# Designing an antibody against a cupredoxin-like domain

How can one antibody satisfy charged side chains, exposed backbone and greasy patches at once? This site on an EfeO-type cupredoxin-like domain-containing protein from Candidatus Magasanikbacteria presents all three.

Target sequence: MPSVSDVFAKAPQTSSTAPKNVLNEQGKQIVTMTAKGFQYTLTSAATIKAGVPTTLIVDDQGIQGCGIFLASRGLIDSFVELKLGKNTIDLGTPKAGTYKITCSMGMVAPVTLHIQ

Starting antibody Fv: VH: DVQLQESGPSLVKPSQTLSLTCSVTGDSDSYPLWSWIRKFPGNRLEYMGFVFSDSDTHYNPSLKSRISITRDTSKNQYYLDLNSVTTEDTATYYCANLRRNYWGQGTLVTVSA VL: DIVLTQSPATLSVTPGNSVSLSCRASQSISFFLHWYQQKSHESPRLLIKYASRRVSGIPSRFSGSGSGTDFTLSINSVETEDFGMYFCQQPFDEKYTFGGGTKLEIK

Structure prediction before any mutation:
Amino acid sequence: MPSVSDVFAKAPQTSSTAPKNVLNEQGKQIVTMTAKGFQYTLTSAATIKAGVPTTLIVDDQGIQGCGIFLASRGLIDSFVELKLGKNTIDLGTPKAGTYKITCSMGMVAPVTLHIQ
Amino acid sequence: DVQLQESGPSLVKPSQTLSLTCSVTGDSDSYPLWSWIRKFPGNRLEYMGFVFSDSDTHYNPSLKSRISITRDTSKNQYYLDLNSVTTEDTATYYCANLRRNYWGQGTLVTVSA
Amino acid sequence: DIVLTQSPATLSVTPGNSVSLSCRASQSISFFLHWYQQKSHESPRLLIKYASRRVSGIPSRFSGSGSGTDFTLSINSVETEDFGMYFCQQPFDEKYTFGGGTKLEIK
Repeated sequence: MPSVSDVFAKAPQTSSTAPKNVLNEQGKQIVTMTAKGFQYTLTSAATIKAGVPTTLIVDDQGIQGCGIFLASRGLIDSFVELKLGKNTIDLGTPKAGTYKITCSMGMVAPVTLHIQ
Repeated sequence: DVQLQESGPSLVKPSQTLSLTCSVTGDSDSYPLWSWIRKFPGNRLEYMGFVFSDSDTHYNPSLKSRISITRDTSKNQYYLDLNSVTTEDTATYYCANLRRNYWGQGTLVTVSA
Repeated sequence: DIVLTQSPATLSVTPGNSVSLSCRASQSISFFLHWYQQKSHESPRLLIKYASRRVSGIPSRFSGSGSGTDFTLSINSVETEDFGMYFCQQPFDEKYTFGGGTKLEIK
């Protein structure tokens, strides 16, 4: 399996290497991301549909400092304090726009999510 | 219920490598962040670094050239190697998971000729 | 580098009286400040995380306050079991710096 960054770098596809957003069995849109050290890394597609019930799953693999307090203006009302392992965050039914996911103080480089 | 126990030599000669083991019981978590912290004579504490489950590491920059932290998941152990020690490395060494607030009992290592 | 300066270095108190311990950061660390207690021959014990959040199981006589650069640990009505070392620690950057400690001792 290529690394997450290799997949996002538009590596040639042979069968299923690009990240995909999939709907779960209830029709929810699933966004996945890892949190490690001082970095968030999107592991699903960066572009998702507007107006679809959406869940963000963050895998805390050892996030440090400000990144423990995940925030996104317009997607999350305040912040979410991450716990080691899987964190499931309900984004509701997000409106179209471009959103940044970063820490509560903005010290982690933002991950950009495009909702169209 | 999680327990951490340090083990290794209590005496190391200058210029040698200090090698310690942390044994973890009661933890089946595949994402442990295990770190090493040391307490010097005079009660100063220093965070040394940690190892991720994928063997990636983060080290205190002051130790970066001398420190190695590794793990053996089959034994549920993780390790500290500190190269080229001097008497300034005499300390009580703790293994810990600071995110979950787990600490070992600590082991005193003396560096002397 | 972030330096945490704790004062006083030693604080003598009669049991039943209240004390305040100071931790000052060399730059703003927001609320990213933890307080630990360490008694002789024991591992550090986390009391307060993120400046003011008391850890489950810690007696209510312990409280934390402050943000930015100035932080205080308060112990109301000190008990004999409270004597020992107290350290502040910043989980803000990768160095996880500890303060030099305050020794709380019986007067």

All structures and outcomes here come from computation, not measurement. Antibody residues are marked heavy or light and numbered sequentially along each chain; unmarked residues belong to the target. Each design mutates the template, the best design so far.

## The light chain around F69 and M105

What do heavy Y31R and light F32L, Y50F and E94K do together?

Prediction: The effect is negative. Heavy R31 adds a salt bridge to D59, light K94 rests against F38, light F50 reaches I68, and light L32 keeps its predecessor's neighbors. These contacts do not explain the decline. The template stays.

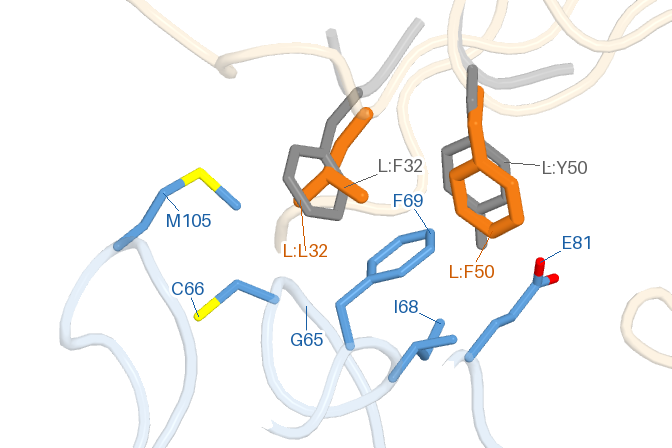
Light F32L and Y50F near C66, F69 and M105, with old side chains gray, new ones orange and target residues blue. Throughout, dashed lines are the polar contacts of just the one model drawn; the text goes by what most predictions agree on, which may be fewer bonds.

What if light Y50F, in CDR-L2, is paired with light F31L, in CDR-L1?

Prediction: The design scores far below the template and is dropped. Both original rings lie against F69. The mutant cannot be placed reliably, so a loss of aromatic packing is only a possible cause.

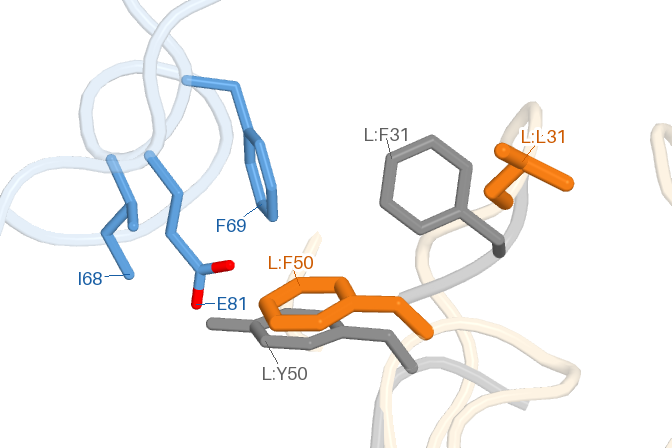
Light Y50F and F31L near I68, F69 and E81.

How do heavy L33V and F52D fare with light S30L and F92A?

Prediction: Predicted affinity increases, and this becomes the template. Heavy D52 replaces ring packing with a salt bridge to K36, while heavy V33 touches Q64 as well as G62. Light L30 extends from M105 to S104. Light A92 gives up M107 but forms a backbone-to-backbone hydrogen bond with C66, perhaps because a smaller residue lets CDR-L3 approach. No single mutation can take the credit.

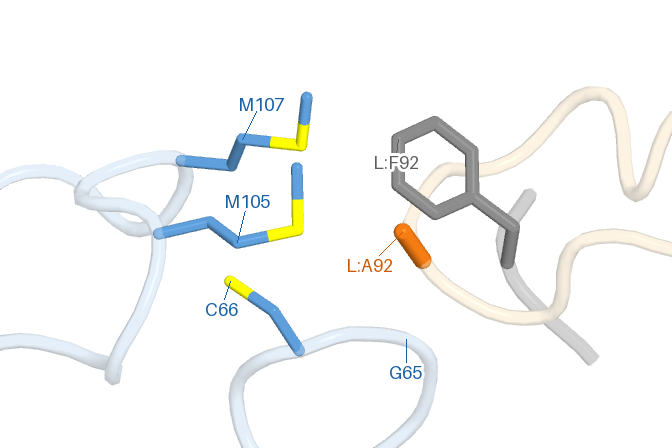
Light F92A near C66, M105 and M107.

## Around K36, F38 and Q64

What follows from heavy P32K and R100E with light Y50F and Y96K?

Prediction: The design scores level with the template, which stays. Contact with L84 passes from heavy position 32 to heavy E100, and light F50 still meets F69. Light K96 keeps the hydrogen bond to Q64 but loses one to the G65 backbone.

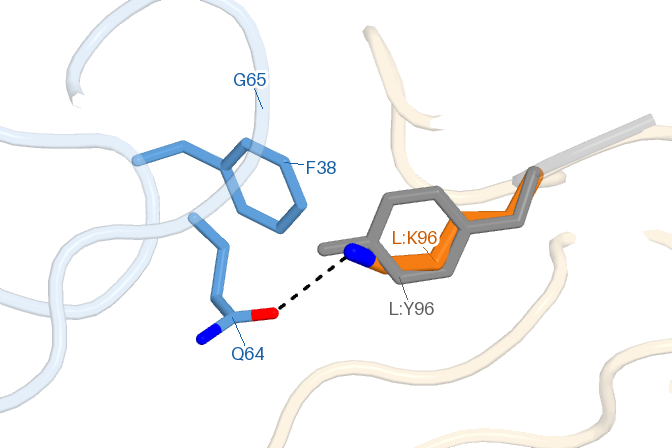
Light Y96K near F38, Q64 and G65.

What about heavy D54Q, in CDR-H2, with light I29L?

Prediction: Predicted affinity is about the same, and neither is kept. Heavy Q54 trades the K36 salt bridge for hydrogen bonds to K36 and Q61, which may compensate. Light L29 eases away from M105.

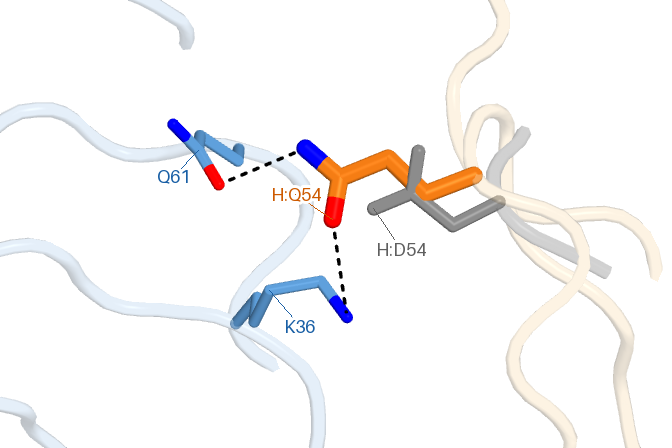
Heavy D54Q beside K36 and Q61.

How does the template respond to heavy S30P and light Y96F?

Prediction: The modelled interaction gets stronger, and both carry forward. Without its hydroxyl, light F96 loses hydrogen bonds to Q64 and G65 and settles against F38, a natural partner for a nonpolar ring. Heavy P30 has no stable contact but may shape CDR-H1, where heavy Y31 gains a hydrogen bond to D59.

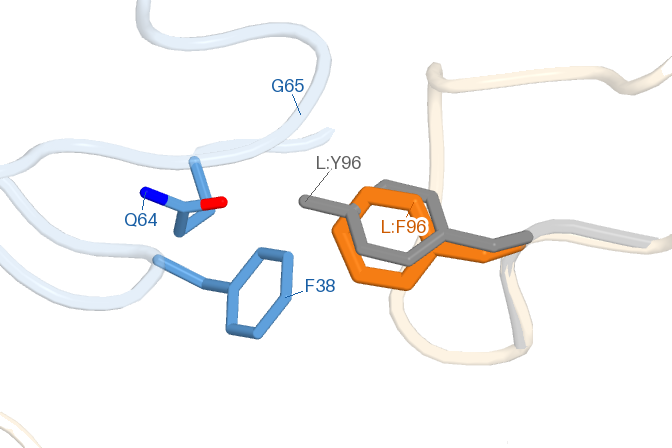
Light Y96F near F38, Q64 and G65.

What happens with light L30F, F32I, D93N and F96V?

Prediction: The combination is computed to be unfavorable and is discarded. The two CDR-L1 positions keep their partners, but in CDR-L3 light N93 only grazes M107, and light V96 scarcely reaches F38. Thinner packing there is a plausible cause.

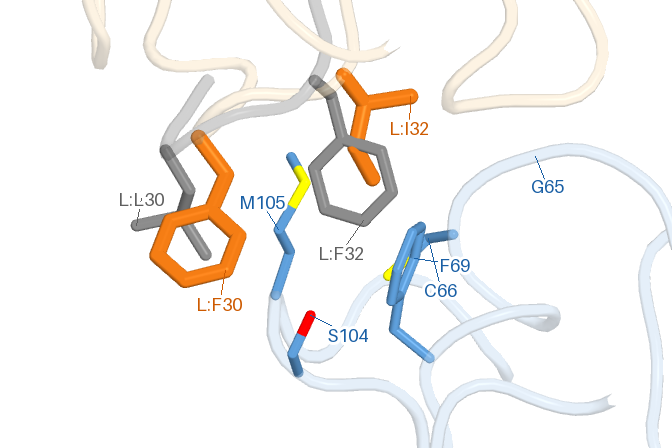
Light F32I and L30F near F69, S104 and M105.

What is the effect of light Y50H with light F96D?

Prediction: Predicted affinity decreases, so the template stands. Light H50 still meets F69, but light D96 loses F38. A short, charged side chain is probably a poor substitute for a ring here.

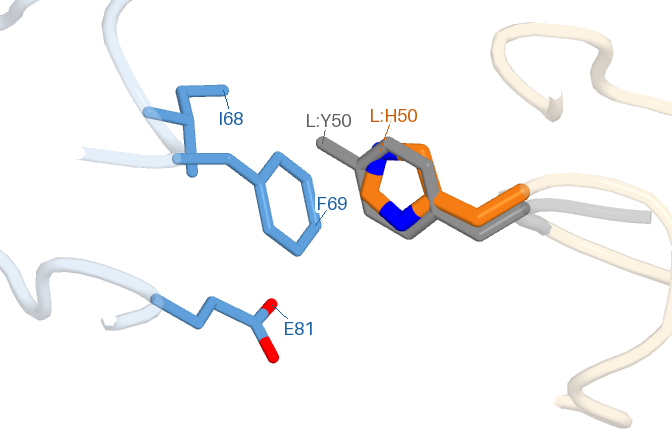
Light Y50H near I68, F69 and E81.

What if heavy V33L and light F96Y restore two starting residues?

Prediction: The design scores below the template and is set aside. Heavy L33 adds contact with Q64, and light Y96 exchanges F38 packing for a hydrogen bond to Q64. Such a bond need not be a gain, since both partners must first shed water.

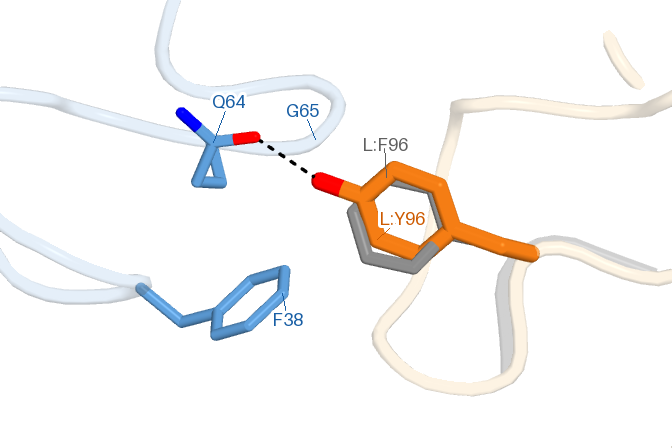
Light F96Y near F38, Q64 and G65.

## Around D60, L84 and C66

How do heavy V33I, D52S and R99L fare with light D93H?

Prediction: The modelled interaction gets much weaker, and none is kept. In CDR-H3, heavy R99 forms a salt bridge with D60, hydrogen-bonds to the I63 and L82 backbones, and lies against I68 and L84. Leucine cannot make those polar bonds, which is probably the main cost, although heavy S52 also loses its bridge to K36. The other two positions keep their partners.

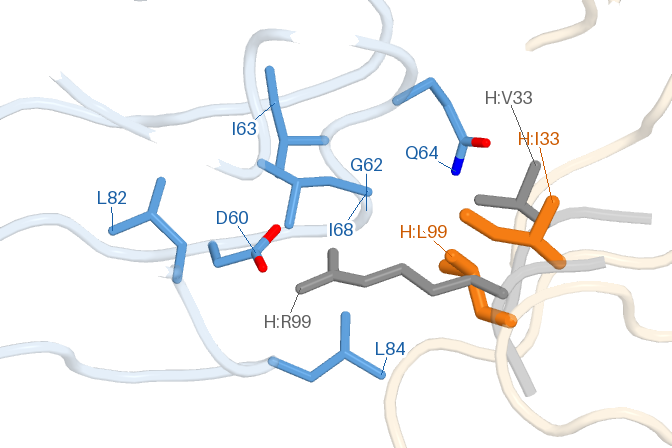
Heavy R99L and V33I near D60, G62, I63 and L82.

What comes of heavy D29G with light L30F?

Prediction: The effect is neutral, leaving the template in place. Heavy position 29 hardly engages the target in either form, and light F30 covers S104 and M105 as leucine does.

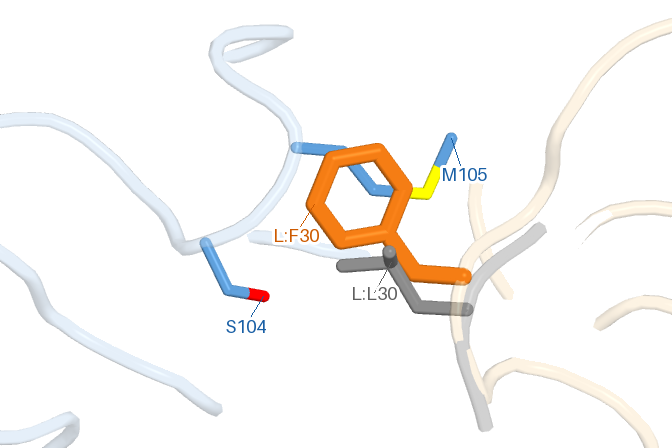
Light L30F beside S104 and M105.

And light F32A with light A92P?

Prediction: The predicted effect is negative, and both are dropped. Light P92 preserves the C66 backbone bond and adds M107. Light A32, however, loses C66, F69 and most of its contact with M105, which suggests that removing the ring is the cost.

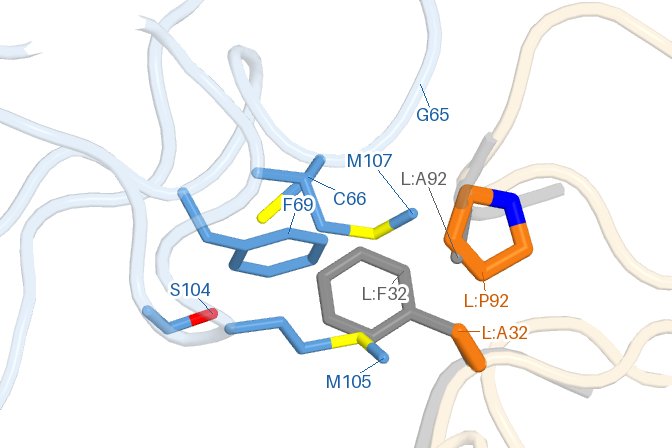
Light A92P and F32A near C66, F69, M105 and M107.

What results from heavy F50L and R99Y with light F32R and P91R?

Prediction: The set is computed to be highly unfavorable, so the template stays. No reliable bound arrangement emerges. The mutations replace the arginine serving D60, the ring against F38 and Q64, and the ring against C66, F69 and M105, while adding bulk near G65. Their effects cannot be separated.

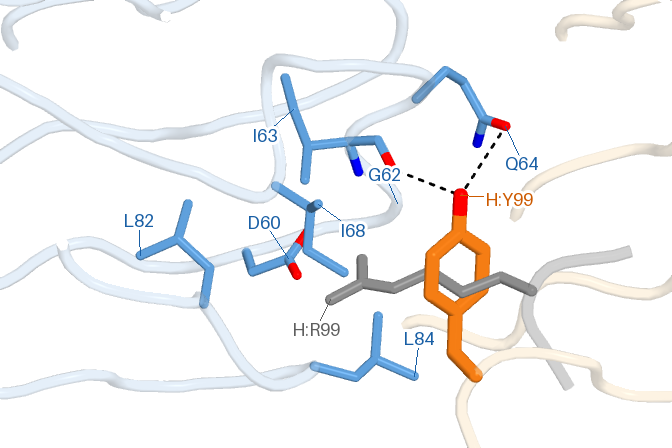
Heavy R99Y near D60, I63, L82 and L84.

## Across the site, from K36 to S104

What do heavy P30S and V33G do alongside light V55E and F96Y?

Prediction: Predicted affinity decreases, and the template is retained. Heavy G33 loses G62, and heavy Y31 loses its bond to D59; heavy S30 and light E55 make no lasting contact. Light Y96 keeps F38 this time while bonding to Q64 and G65, so the CDR-H1 losses may matter more.

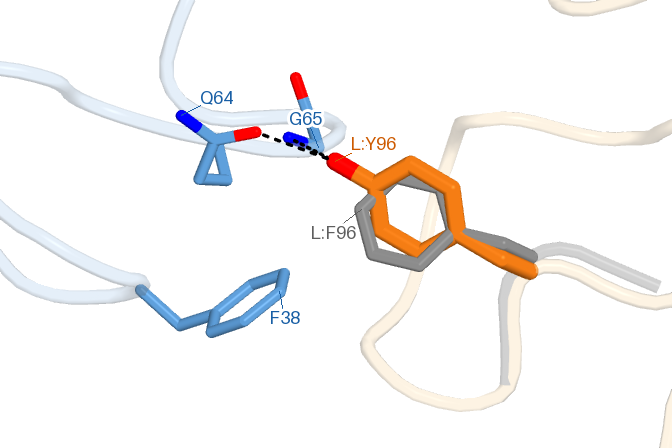
Light F96Y beside F38, Q64 and G65.

How does heavy D52N fare with light S28G?

Prediction: The modelled interaction is essentially unchanged, and neither carries forward. Heavy positions 52 and 56 both lose their salt bridges to K36, while light position 28 remains at the fringe of M105. The surviving bridge from heavy D54 may be enough.

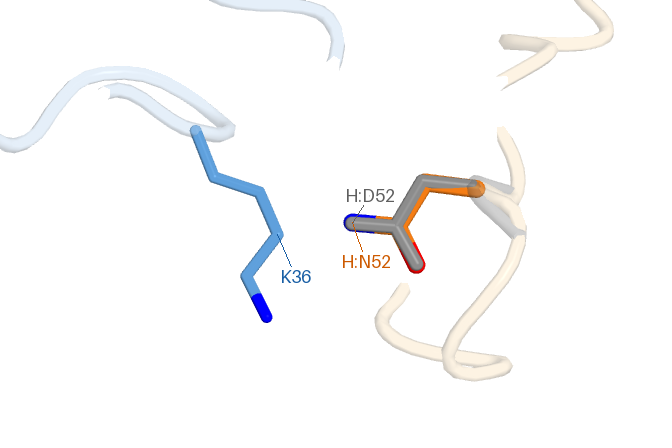
Heavy D52N beside K36.

What happens with light F32H and D93S?

Prediction: The design scores above the template and replaces it. Light H32 keeps a flat ring against C66, F69 and M105 and adds a hydrogen bond to S104. Light S93 still touches M107, without placing a charge beside that nonpolar side chain. Either could contribute, despite light A92 losing contact with M105.

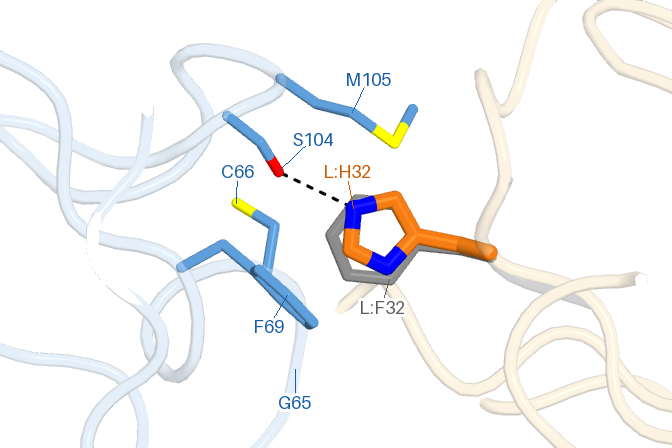
Light F32H near C66, F69, S104 and M105.

## What this target wants

The best design is this last one, which scores far above the start. It carries heavy S30P, L33V and F52D with light S30L, F32H, F92A, D93S and Y96F.

Final sequence: VH: DVQLQESGPSLVKPSQTLSLTCSVTGDSDPYPVWSWIRKFPGNRLEYMGFVDSDSDTHYNPSLKSRISITRDTSKNQYYLDLNSVTTEDTATYYCANLRRNYWGQGTLVTVSA VL: DIVLTQSPATLSVTPGNSVSLSCRASQSILFHLHWYQQKSHESPRLLIKYASRRVSGIPSRFSGSGSGTDFTLSINSVETEDFGMYFCQQPASEKFTFGGGTKLEIK

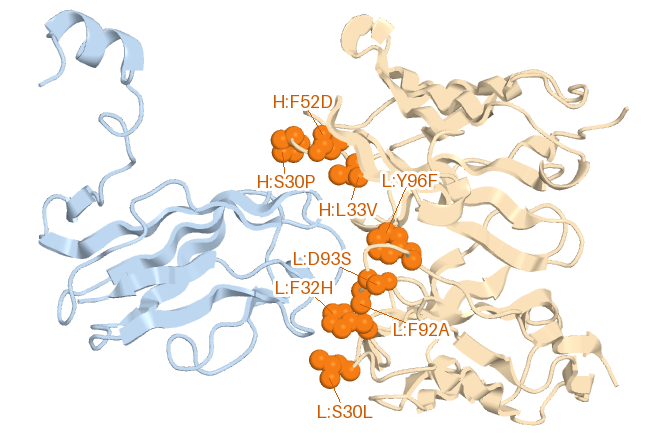
The final complex, with the target pale blue, the antibody pale orange and side chains that differ from the start as orange spheres.

On the heavy chain, the predictions favor arginine at position 99, where one side chain serves D60 and two backbone sites. They also favor valine at heavy 33 against G62, and acidic residues around K36 at heavy 52, 54 and 56, though not every salt bridge seems necessary.

On the light chain, they favor aromatic rings at 31 and 50 against F69, histidine at 32 to combine packing with a bond to S104, and phenylalanine at 96 against F38. Leucine or phenylalanine suits light 30, and small residues suit light 92 and 93.

Designs that replace heavy R99, remove the ring at light 31 or 32, or put valine or aspartate at light 96 are all predicted to bind more weakly, as are those restoring tyrosine there. Because every design changes several residues, these preferences remain inferences.